Fitting a nanobody to a methionine-rich helical surface

How does a binder grip a surface that offers few charges to pair with? This site, on a signal recognition particle sequence from Hyphomicrobiales, is largely helical, with flexible methionines and small residues bordered by acidic ones. Every effect on binding described here comes from computation rather than experiment, as does every structure.

Target: MNKLVMIGMTFLLLGANAQAQDFEMMQLAQNLGDVLASEEPCGLTYDQDAIAAFIADKVPADDMGFNSDLSTMTMGASYMFANMSGSQKTAHCAQTERVAKSYGFIQ

Starting nanobody: QVQLQESGGGLVQAGGSLRLSCAASGSFFIILLWDWDRQAPGKQRELVATITDEGDTKYADSVKGRFTISRDNAKNTVYLQMNSLKPEDTAVYYCNALVVSDGMSYGKYWGQGTQVTVSS

The two are predicted to dock like this:
Amino acid sequence: MNKLVMIGMTFLLLGANAQAQDFEMMQLAQNLGDVLASEEPCGLTYDQDAIAAFIADKVPADDMGFNSDLSTMTMGASYMFANMSGSQKTAHCAQTERVAKSYGFIQ
Amino acid sequence: QVQLQESGGGLVQAGGSLRLSCAASGSFFIILLWDWDRQAPGKQRELVATITDEGDTKYADSVKGRFTISRDNAKNTVYLQMNSLKPEDTAVYYCNALVVSDGMSYGKYWGQGTQVTVSS
Repeated sequence: MNKLVMIGMTFLLLGANAQAQDFEMMQLAQNLGDVLASEEPCGLTYDQDAIAAFIADKVPADDMGFNSDLSTMTMGASYMFANMSGSQKTAHCAQTERVAKSYGFIQ
Repeated sequence: QVQLQESGGGLVQAGGSLRLSCAASGSFFIILLWDWDRQAPGKQRELVATITDEGDTKYADSVKGRFTISRDNAKNTVYLQMNSLKPEDTAVYYCNALVVSDGMSYGKYWGQGTQVTVSS
């Protein structure tokens, strides 16, 4: 289970919807980053148009930080994968394939 | 838990310089990447500079040639040297880091921010 670190109880004067959106977008970047980072090492091949469509559907066009967050989370996921045992990699790749299919990246 | 604390902000005249620092404290963590972000009043948060654990850097176009990011891994500290400051650099500057902790999880941690004000 991934640990999420919340910046303290004191948010700047942002509305509850803005706070929820930032959390959702960071969680999306982390989940998507894990799936994208696992493509090559798990021997998967994703549909590039499907990735673009997924982003267009989920990420607001004016979110200037998402691509940076995604790149950062992809780096974190690659680090974690490289430190897995062979059995952990096997289990991770099996789950990654299921998630990638759910996202529409593979058939 | 990892905590990040910025310092070095303040008021400076245009053309001046400031050096921001951000130190990480806590137990059992590795920092893969540091970012500096800034947010000016009424604007969205903007990435200013990035440095990886291998020392590769990236800058926003608006600060290239004026700002330099560096890190001291022994002190778990990142720096932002800001030269030739302009009024449009006025913002709250936030450090943040991609951290791997306890070997089981990773995530971004953010500091509280430090105010930089550049007067004309």

Numbering runs sequentially along each chain, not by an antibody scheme. Replacements are always in the nanobody, and each mutant is built from and compared with the incumbent, the best design so far.

Are p.Leu33Val, p.Tyr106Ser and p.Tyr109Phe favourable or unfavourable? In CDR1, Leu33 rests on target Met75. In CDR3, Tyr106 lies against target Gln30, Met73, Gly76, Ala77 and Met80, its backbone hydrogen-bonding to Gln30, while Tyr109 has no stable contact.

Result: Predicted unfavourable. No reliable binding arrangement emerges, plausibly because serine cannot cover the ring's broad footprint.

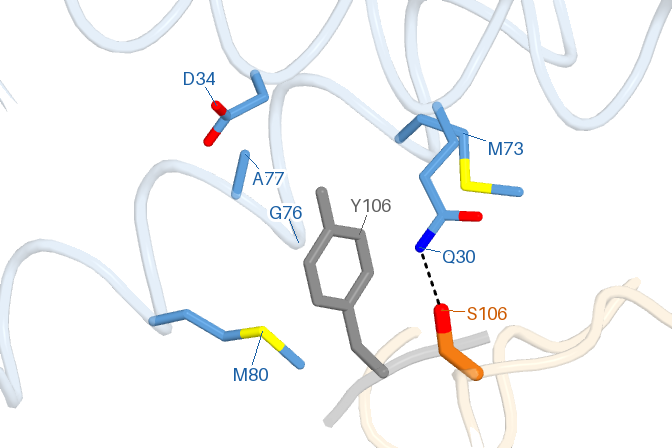
p.Tyr106Ser near target Gln30, Gly76 and Met80, with the old side chain gray, the new orange and target residues blue. In every panel, a dashed line is a polar contact in that particular model; only those that persist from model to model count as bonds in the text.

Do p.Ile30Leu, p.Asp102Ser and p.Tyr109Trp give a tighter or looser binder? Ile30 in CDR1 grazes target Tyr79; the two CDR3 residues make no lasting contact.

Result: Neither; predicted affinity about matches the incumbent, which stays. None of the new residues engages the target, although a shift brings binder Met104 onto target Met80 and binder Trp110 onto target Met26.

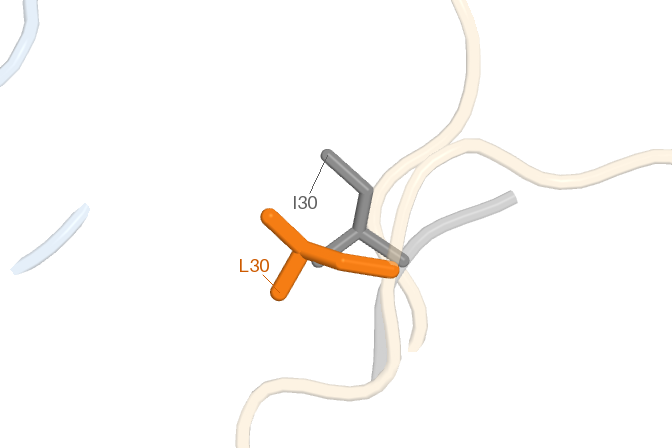
p.Ile30Leu, with no target residue close enough to draw.

Keep or cut p.Gly103Ser with p.Lys108Trp? In CDR3, Gly103 brushes target Met80, while Lys108 leans on target Met26 and Met73 and forms a salt bridge with Asp69.

Result: Cut; predicted binding worsens. The complex cannot be modelled confidently. Tryptophan gives up the charge pair and may be too bulky here.

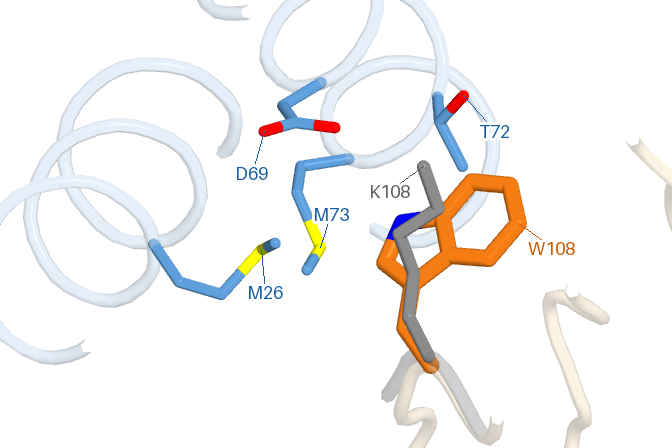
p.Lys108Trp beside target Met26, Asp69 and Met73.

Are p.Leu33Lys and p.Met104His favourable or unfavourable? Leu33 touches target Met75, and Met104 in CDR3 just reaches target Met80.

Result: Predicted favourable; this becomes the incumbent. Lys33 lies along target Thr72 and Met75 and hydrogen-bonds to Thr72, while His104 remains marginal. Lysine probably helps by adding a polar tip while preserving hydrocarbon contact.

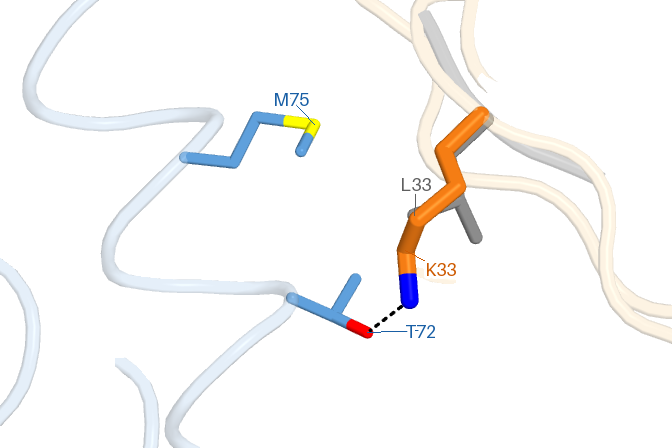
p.Leu33Lys with target Thr72 and Met75.

Tighter or looser with p.Phe29Ser, p.Val100Trp and p.Lys108Leu? Phe29 in CDR1 has no steady partner. Val100 in CDR3 meets target Tyr79, and Lys108 now contacts target Met26 and Asp69.

Result: Tighter, by prediction, and all three are carried forward. Trp100 spans target Tyr79, Met80 and Asn83, Leu108 nestles among target Met26, Thr72 and Met73, and Ser29 stays uninvolved. Broader nonpolar burial seems to outweigh losing both the salt bridge and, as the binder shifts, Tyr106's backbone hydrogen bond.

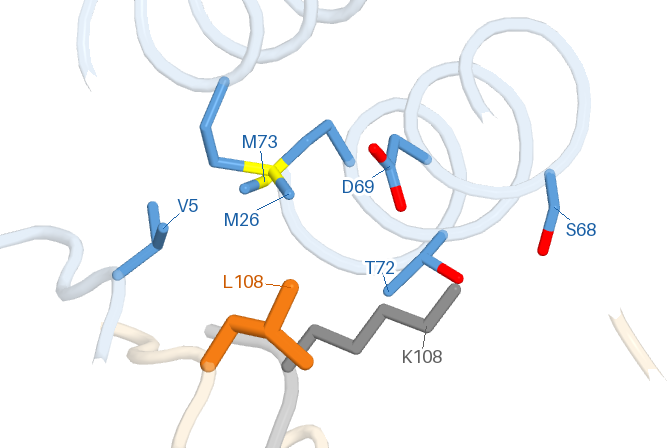
p.Lys108Leu among target Met26, Asp69, Thr72 and Met73.

What is the call on p.Leu32Ile, p.Lys33Val and p.Trp100Val? Leu32 in CDR1 sits on target Tyr79, Lys33 bonds to target Thr72, and Trp100 covers target Tyr79, Met80 and Asn83.

Result: Cut; predicted binding worsens sharply. Ile32 adds target Gly76, but Val33 cannot make the hydrogen bond and Val100 only skims Tyr79 and Met80. Those losses likely dominate, even though Tyr106 regains its backbone bond.

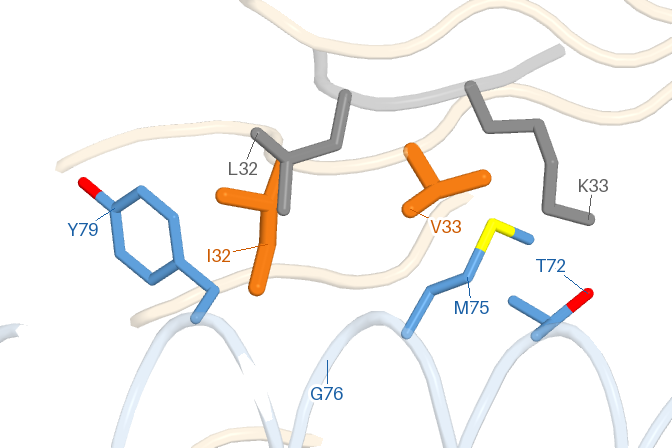
p.Lys33Val and p.Leu32Ile facing target Thr72, Met75, Gly76 and Tyr79.

Are p.Lys33Pro, p.Trp100Val and p.Gly107Pro favourable or unfavourable? Lys33 holds target Thr72 and Met75, Trp100 has its broad patch, and Gly107 in CDR3 has no regular partner.

Result: Strongly unfavourable in the model. Pro33 retains only target Met75, Val100 only target Tyr79, and binder Leu98 slips off target Met75 and Gly76. Pro107 adds no contact, and either proline may strain its loop.

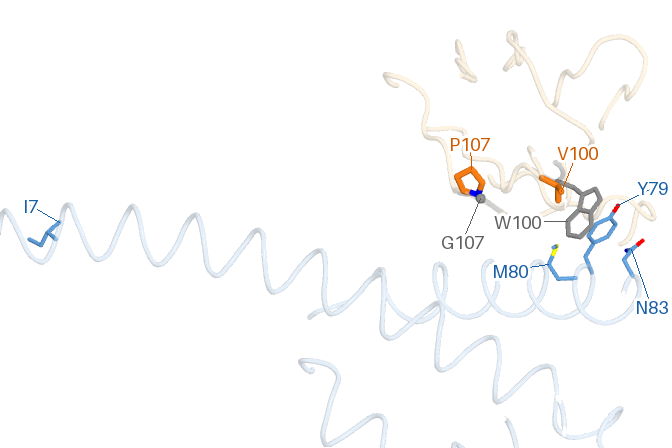
p.Trp100Val and p.Gly107Pro, with target Tyr79, Met80 and Asn83.

Do p.Ser105Pro and p.Tyr106Ser tighten or loosen binding? Ser105 in CDR3 has no firm contact; Tyr106 lies over target Gly76, Ala77 and Met80.

Result: Predicted binding is far looser, with no dependable placement. Small glycine and alanine probably leave a shallow hollow that a ring fills and serine cannot, though proline may share the blame.

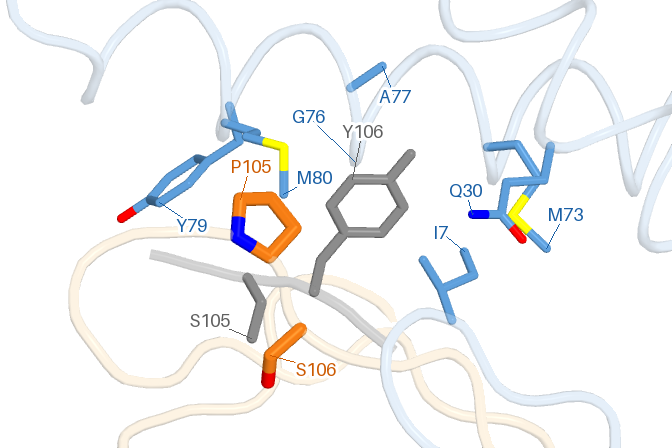
p.Tyr106Ser and p.Ser105Pro near target Gly76, Ala77 and Met80.

Keep or cut p.Trp100Val with p.His104Met? Trp100 contacts target Tyr79, Met80 and Asn83, whereas His104 hardly reaches Met80.

Result: Cut; computed binding worsens. Val100 keeps only Tyr79, and binder Leu108 loses target Thr72 and Met73. Met104 is as peripheral as histidine, which points to the missing tryptophan.

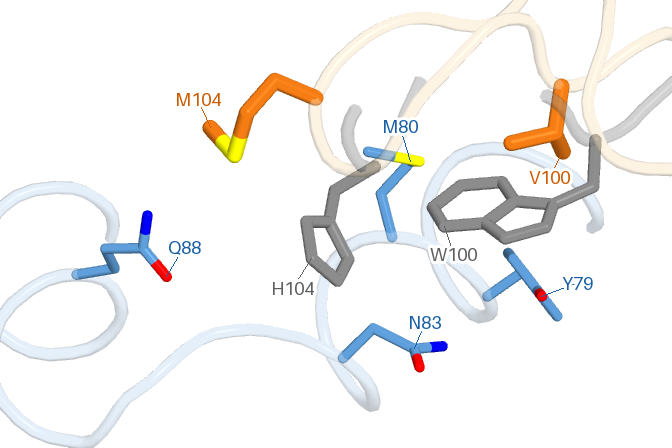
p.Trp100Val and p.His104Met near target Tyr79, Met80 and Asn83.

Are p.Thr52Leu, p.Tyr106Phe and p.Tyr109Arg favourable or unfavourable? Thr52 in CDR2 grazes target Met75, Tyr106 covers target Gly76, Ala77 and Met80, and Tyr109 is unengaged.

Result: Predicted unfavourable. Leu52 settles on Met75, Phe106 keeps the ring's partners and adds target Met73, and Arg109 finds none. Binder Leu108 loses target Thr72, but the contacts do not clearly explain the decline.

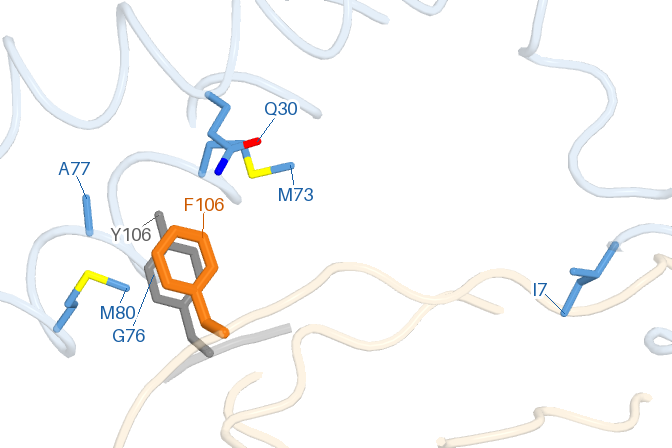
p.Tyr106Phe against target Met73, Gly76, Ala77 and Met80.

Tighter or looser with p.Leu108Tyr and p.Tyr109Phe? Leu108 fits among target Met26, Thr72 and Met73; its neighbour has no consistent contact.

Result: Much looser, as predicted by a model that finds no convincing complex. Like tryptophan earlier, a ring at 108 may crowd this niche.

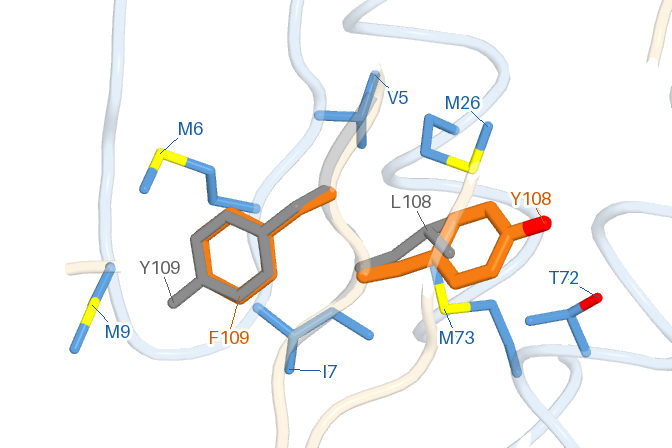
p.Leu108Tyr and p.Tyr109Phe, with target Met26, Thr72 and Met73.

What is the call on p.Thr57Ile in CDR2 and p.Gly103Asp in CDR3? Neither existing residue steadily touches the target.

Result: Keep; predicted binding improves, giving a new incumbent. The binder shifts, but neither new side chain engages the target, so contacts leave the gain unexplained.

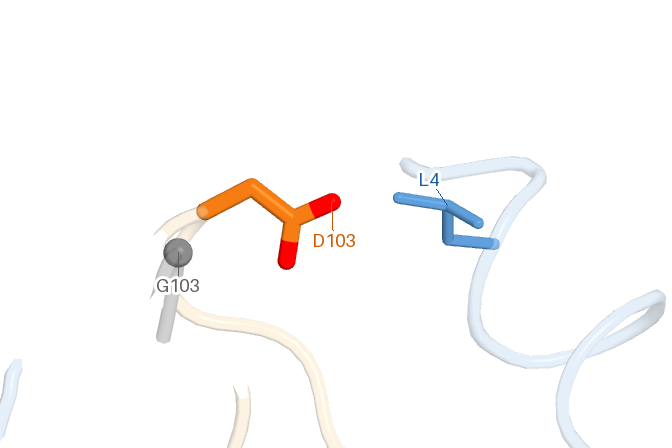
p.Gly103Asp, with target Leu4.

Are p.Trp34Met, p.Asp35Ser and p.Gly107Ala favourable or unfavourable? Of these, only Asp35 in CDR1 reaches the target, brushing Ser68 and Thr72.

Result: Predicted favourable, and all are adopted. None makes a steady contact, but the binder resettles so that framework Arg45 forms a backbone-to-backbone hydrogen bond with target Gly65. That may offset framework Asp37 approaching the like-charged target Asp69.

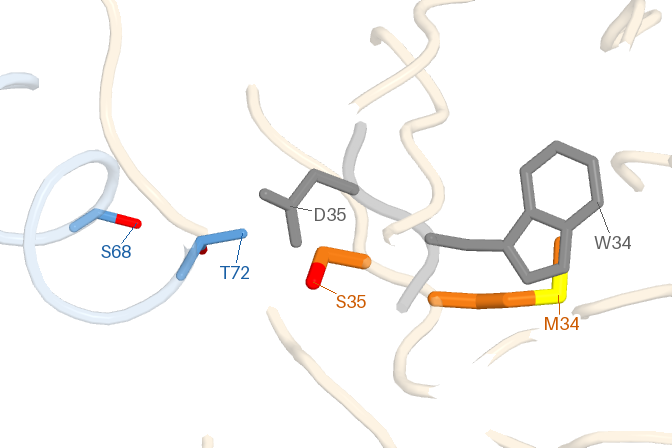
p.Asp35Ser and p.Trp34Met near target Ser68 and Thr72.

Do p.Ala107Pro and p.Tyr109Phe give a tighter or looser binder? Both positions flank Leu108 without steady target contacts of their own.

Result: Far looser by prediction, and no trustworthy arrangement is found. Proline may distort the backbone between Tyr106 and Leu108, though Phe109, also present in earlier losing mutants, cannot be cleared.

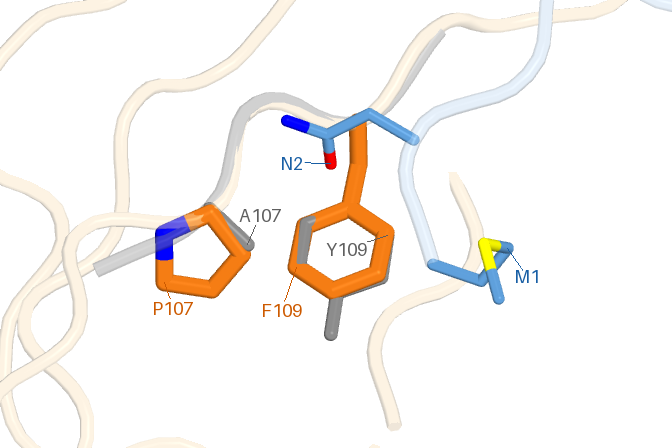
p.Tyr109Phe and p.Ala107Pro, with target Met1 and Asn2.

Keep or cut p.Tyr106Gln with p.Leu108Trp? Tyr106 rests on target Gly76, Ala77 and Met80, and Leu108 on target Met26, Thr72 and Met73.

Result: Cut; expected binding falls steeply, and the binder's placement is uncertain. The pair probably removes a ring where one fits and adds one where it does not.

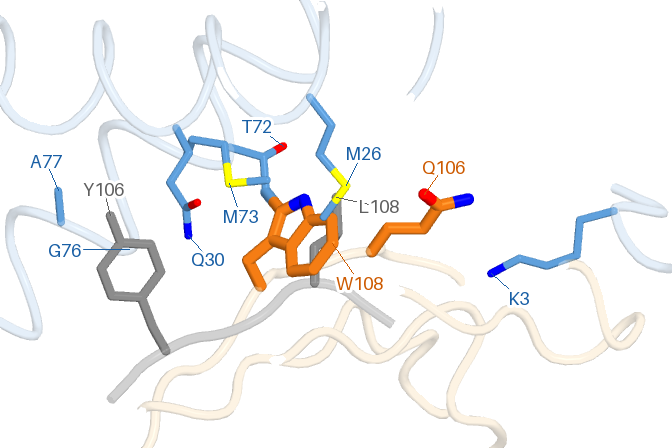
p.Leu108Trp and p.Tyr106Gln near target Met26, Met73 and Gly76.

Are p.Lys33Leu, p.Val99Ile and p.Trp100Val favourable or unfavourable? Lys33 bonds to target Thr72, Val99 in CDR3 lacks a stable partner, and Trp100 spans target Tyr79, Met80 and Asn83.

Result: Predicted to be very unfavourable. Leu33 touches only target Met75, Val100 only Met80, and Ile99 nothing steadily. The framework trades Arg45's backbone bond for hydrogen bonds to target Asn67 and Ser68, which apparently cannot compensate for the weakened loops.

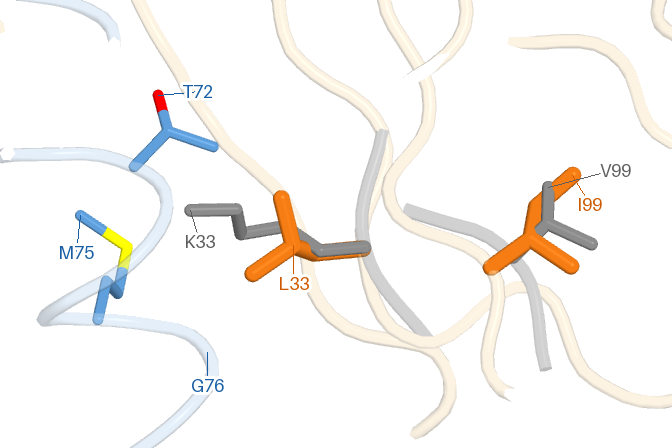
p.Lys33Leu and p.Val99Ile near target Thr72, Met75 and Gly76.

Tighter or looser with p.Lys33Arg, p.Leu108Glu and p.Tyr109Gln? Lys33 engages target Thr72 and Met75, Leu108 target Met26, Thr72 and Met73, and Tyr109 nothing consistently.

Result: Far looser in the model, which docks the binder differently. Arg33 now meets target Met26, Glu108 only target Met73, and Gln109 target Tyr79. Glutamate likely suits a greasy niche near target Asp69 poorly.

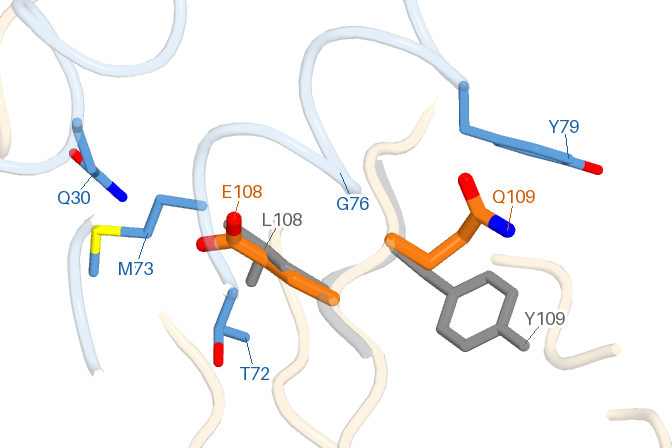
p.Leu108Glu and p.Tyr109Gln, with target Thr72, Met73 and Tyr79.

The best design overall is the mutant that adds p.Trp34Met, p.Asp35Ser and p.Gly107Ala to the earlier adopted replacements. It has a confidently modelled interface and is predicted to bind far better than the start.

Its sequence: QVQLQESGGGLVQAGGSLRLSCAASGSFSIILKMSWDRQAPGKQRELVATITDEGDIKYADSVKGRFTISRDNAKNTVYLQMNSLKPEDTAVYYCNALVWSDDHSYALYWGQGTQVTVSS

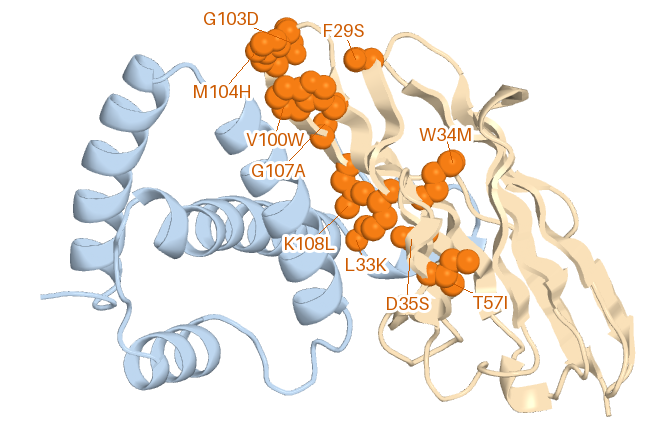
The final complex, with the target pale blue, the binder pale orange and side chains that differ from the start as orange spheres.

What does this target want? The predictions favour nonpolar coverage of its helical face: tryptophan at binder 100 over target Tyr79, Met80 and Asn83, tyrosine at 106 over Gly76 and Ala77, and leucine at 108 among Met26, Thr72 and Met73. Lysine at 33 supplies both packing and a hydrogen bond to target Thr72. Binder Leu32 and Leu98 complete the patch, while framework Gln44 meets target Asp62 and Met64, and framework Arg45 pairs with target Gly65 and Asp69.

Because replacements always come in groups, individual credit remains an inference. Still, the predictions argue against valine at 100, small or polar substitutes at 106, rings or glutamate at 108, proline at 107, and giving up lysine at 33.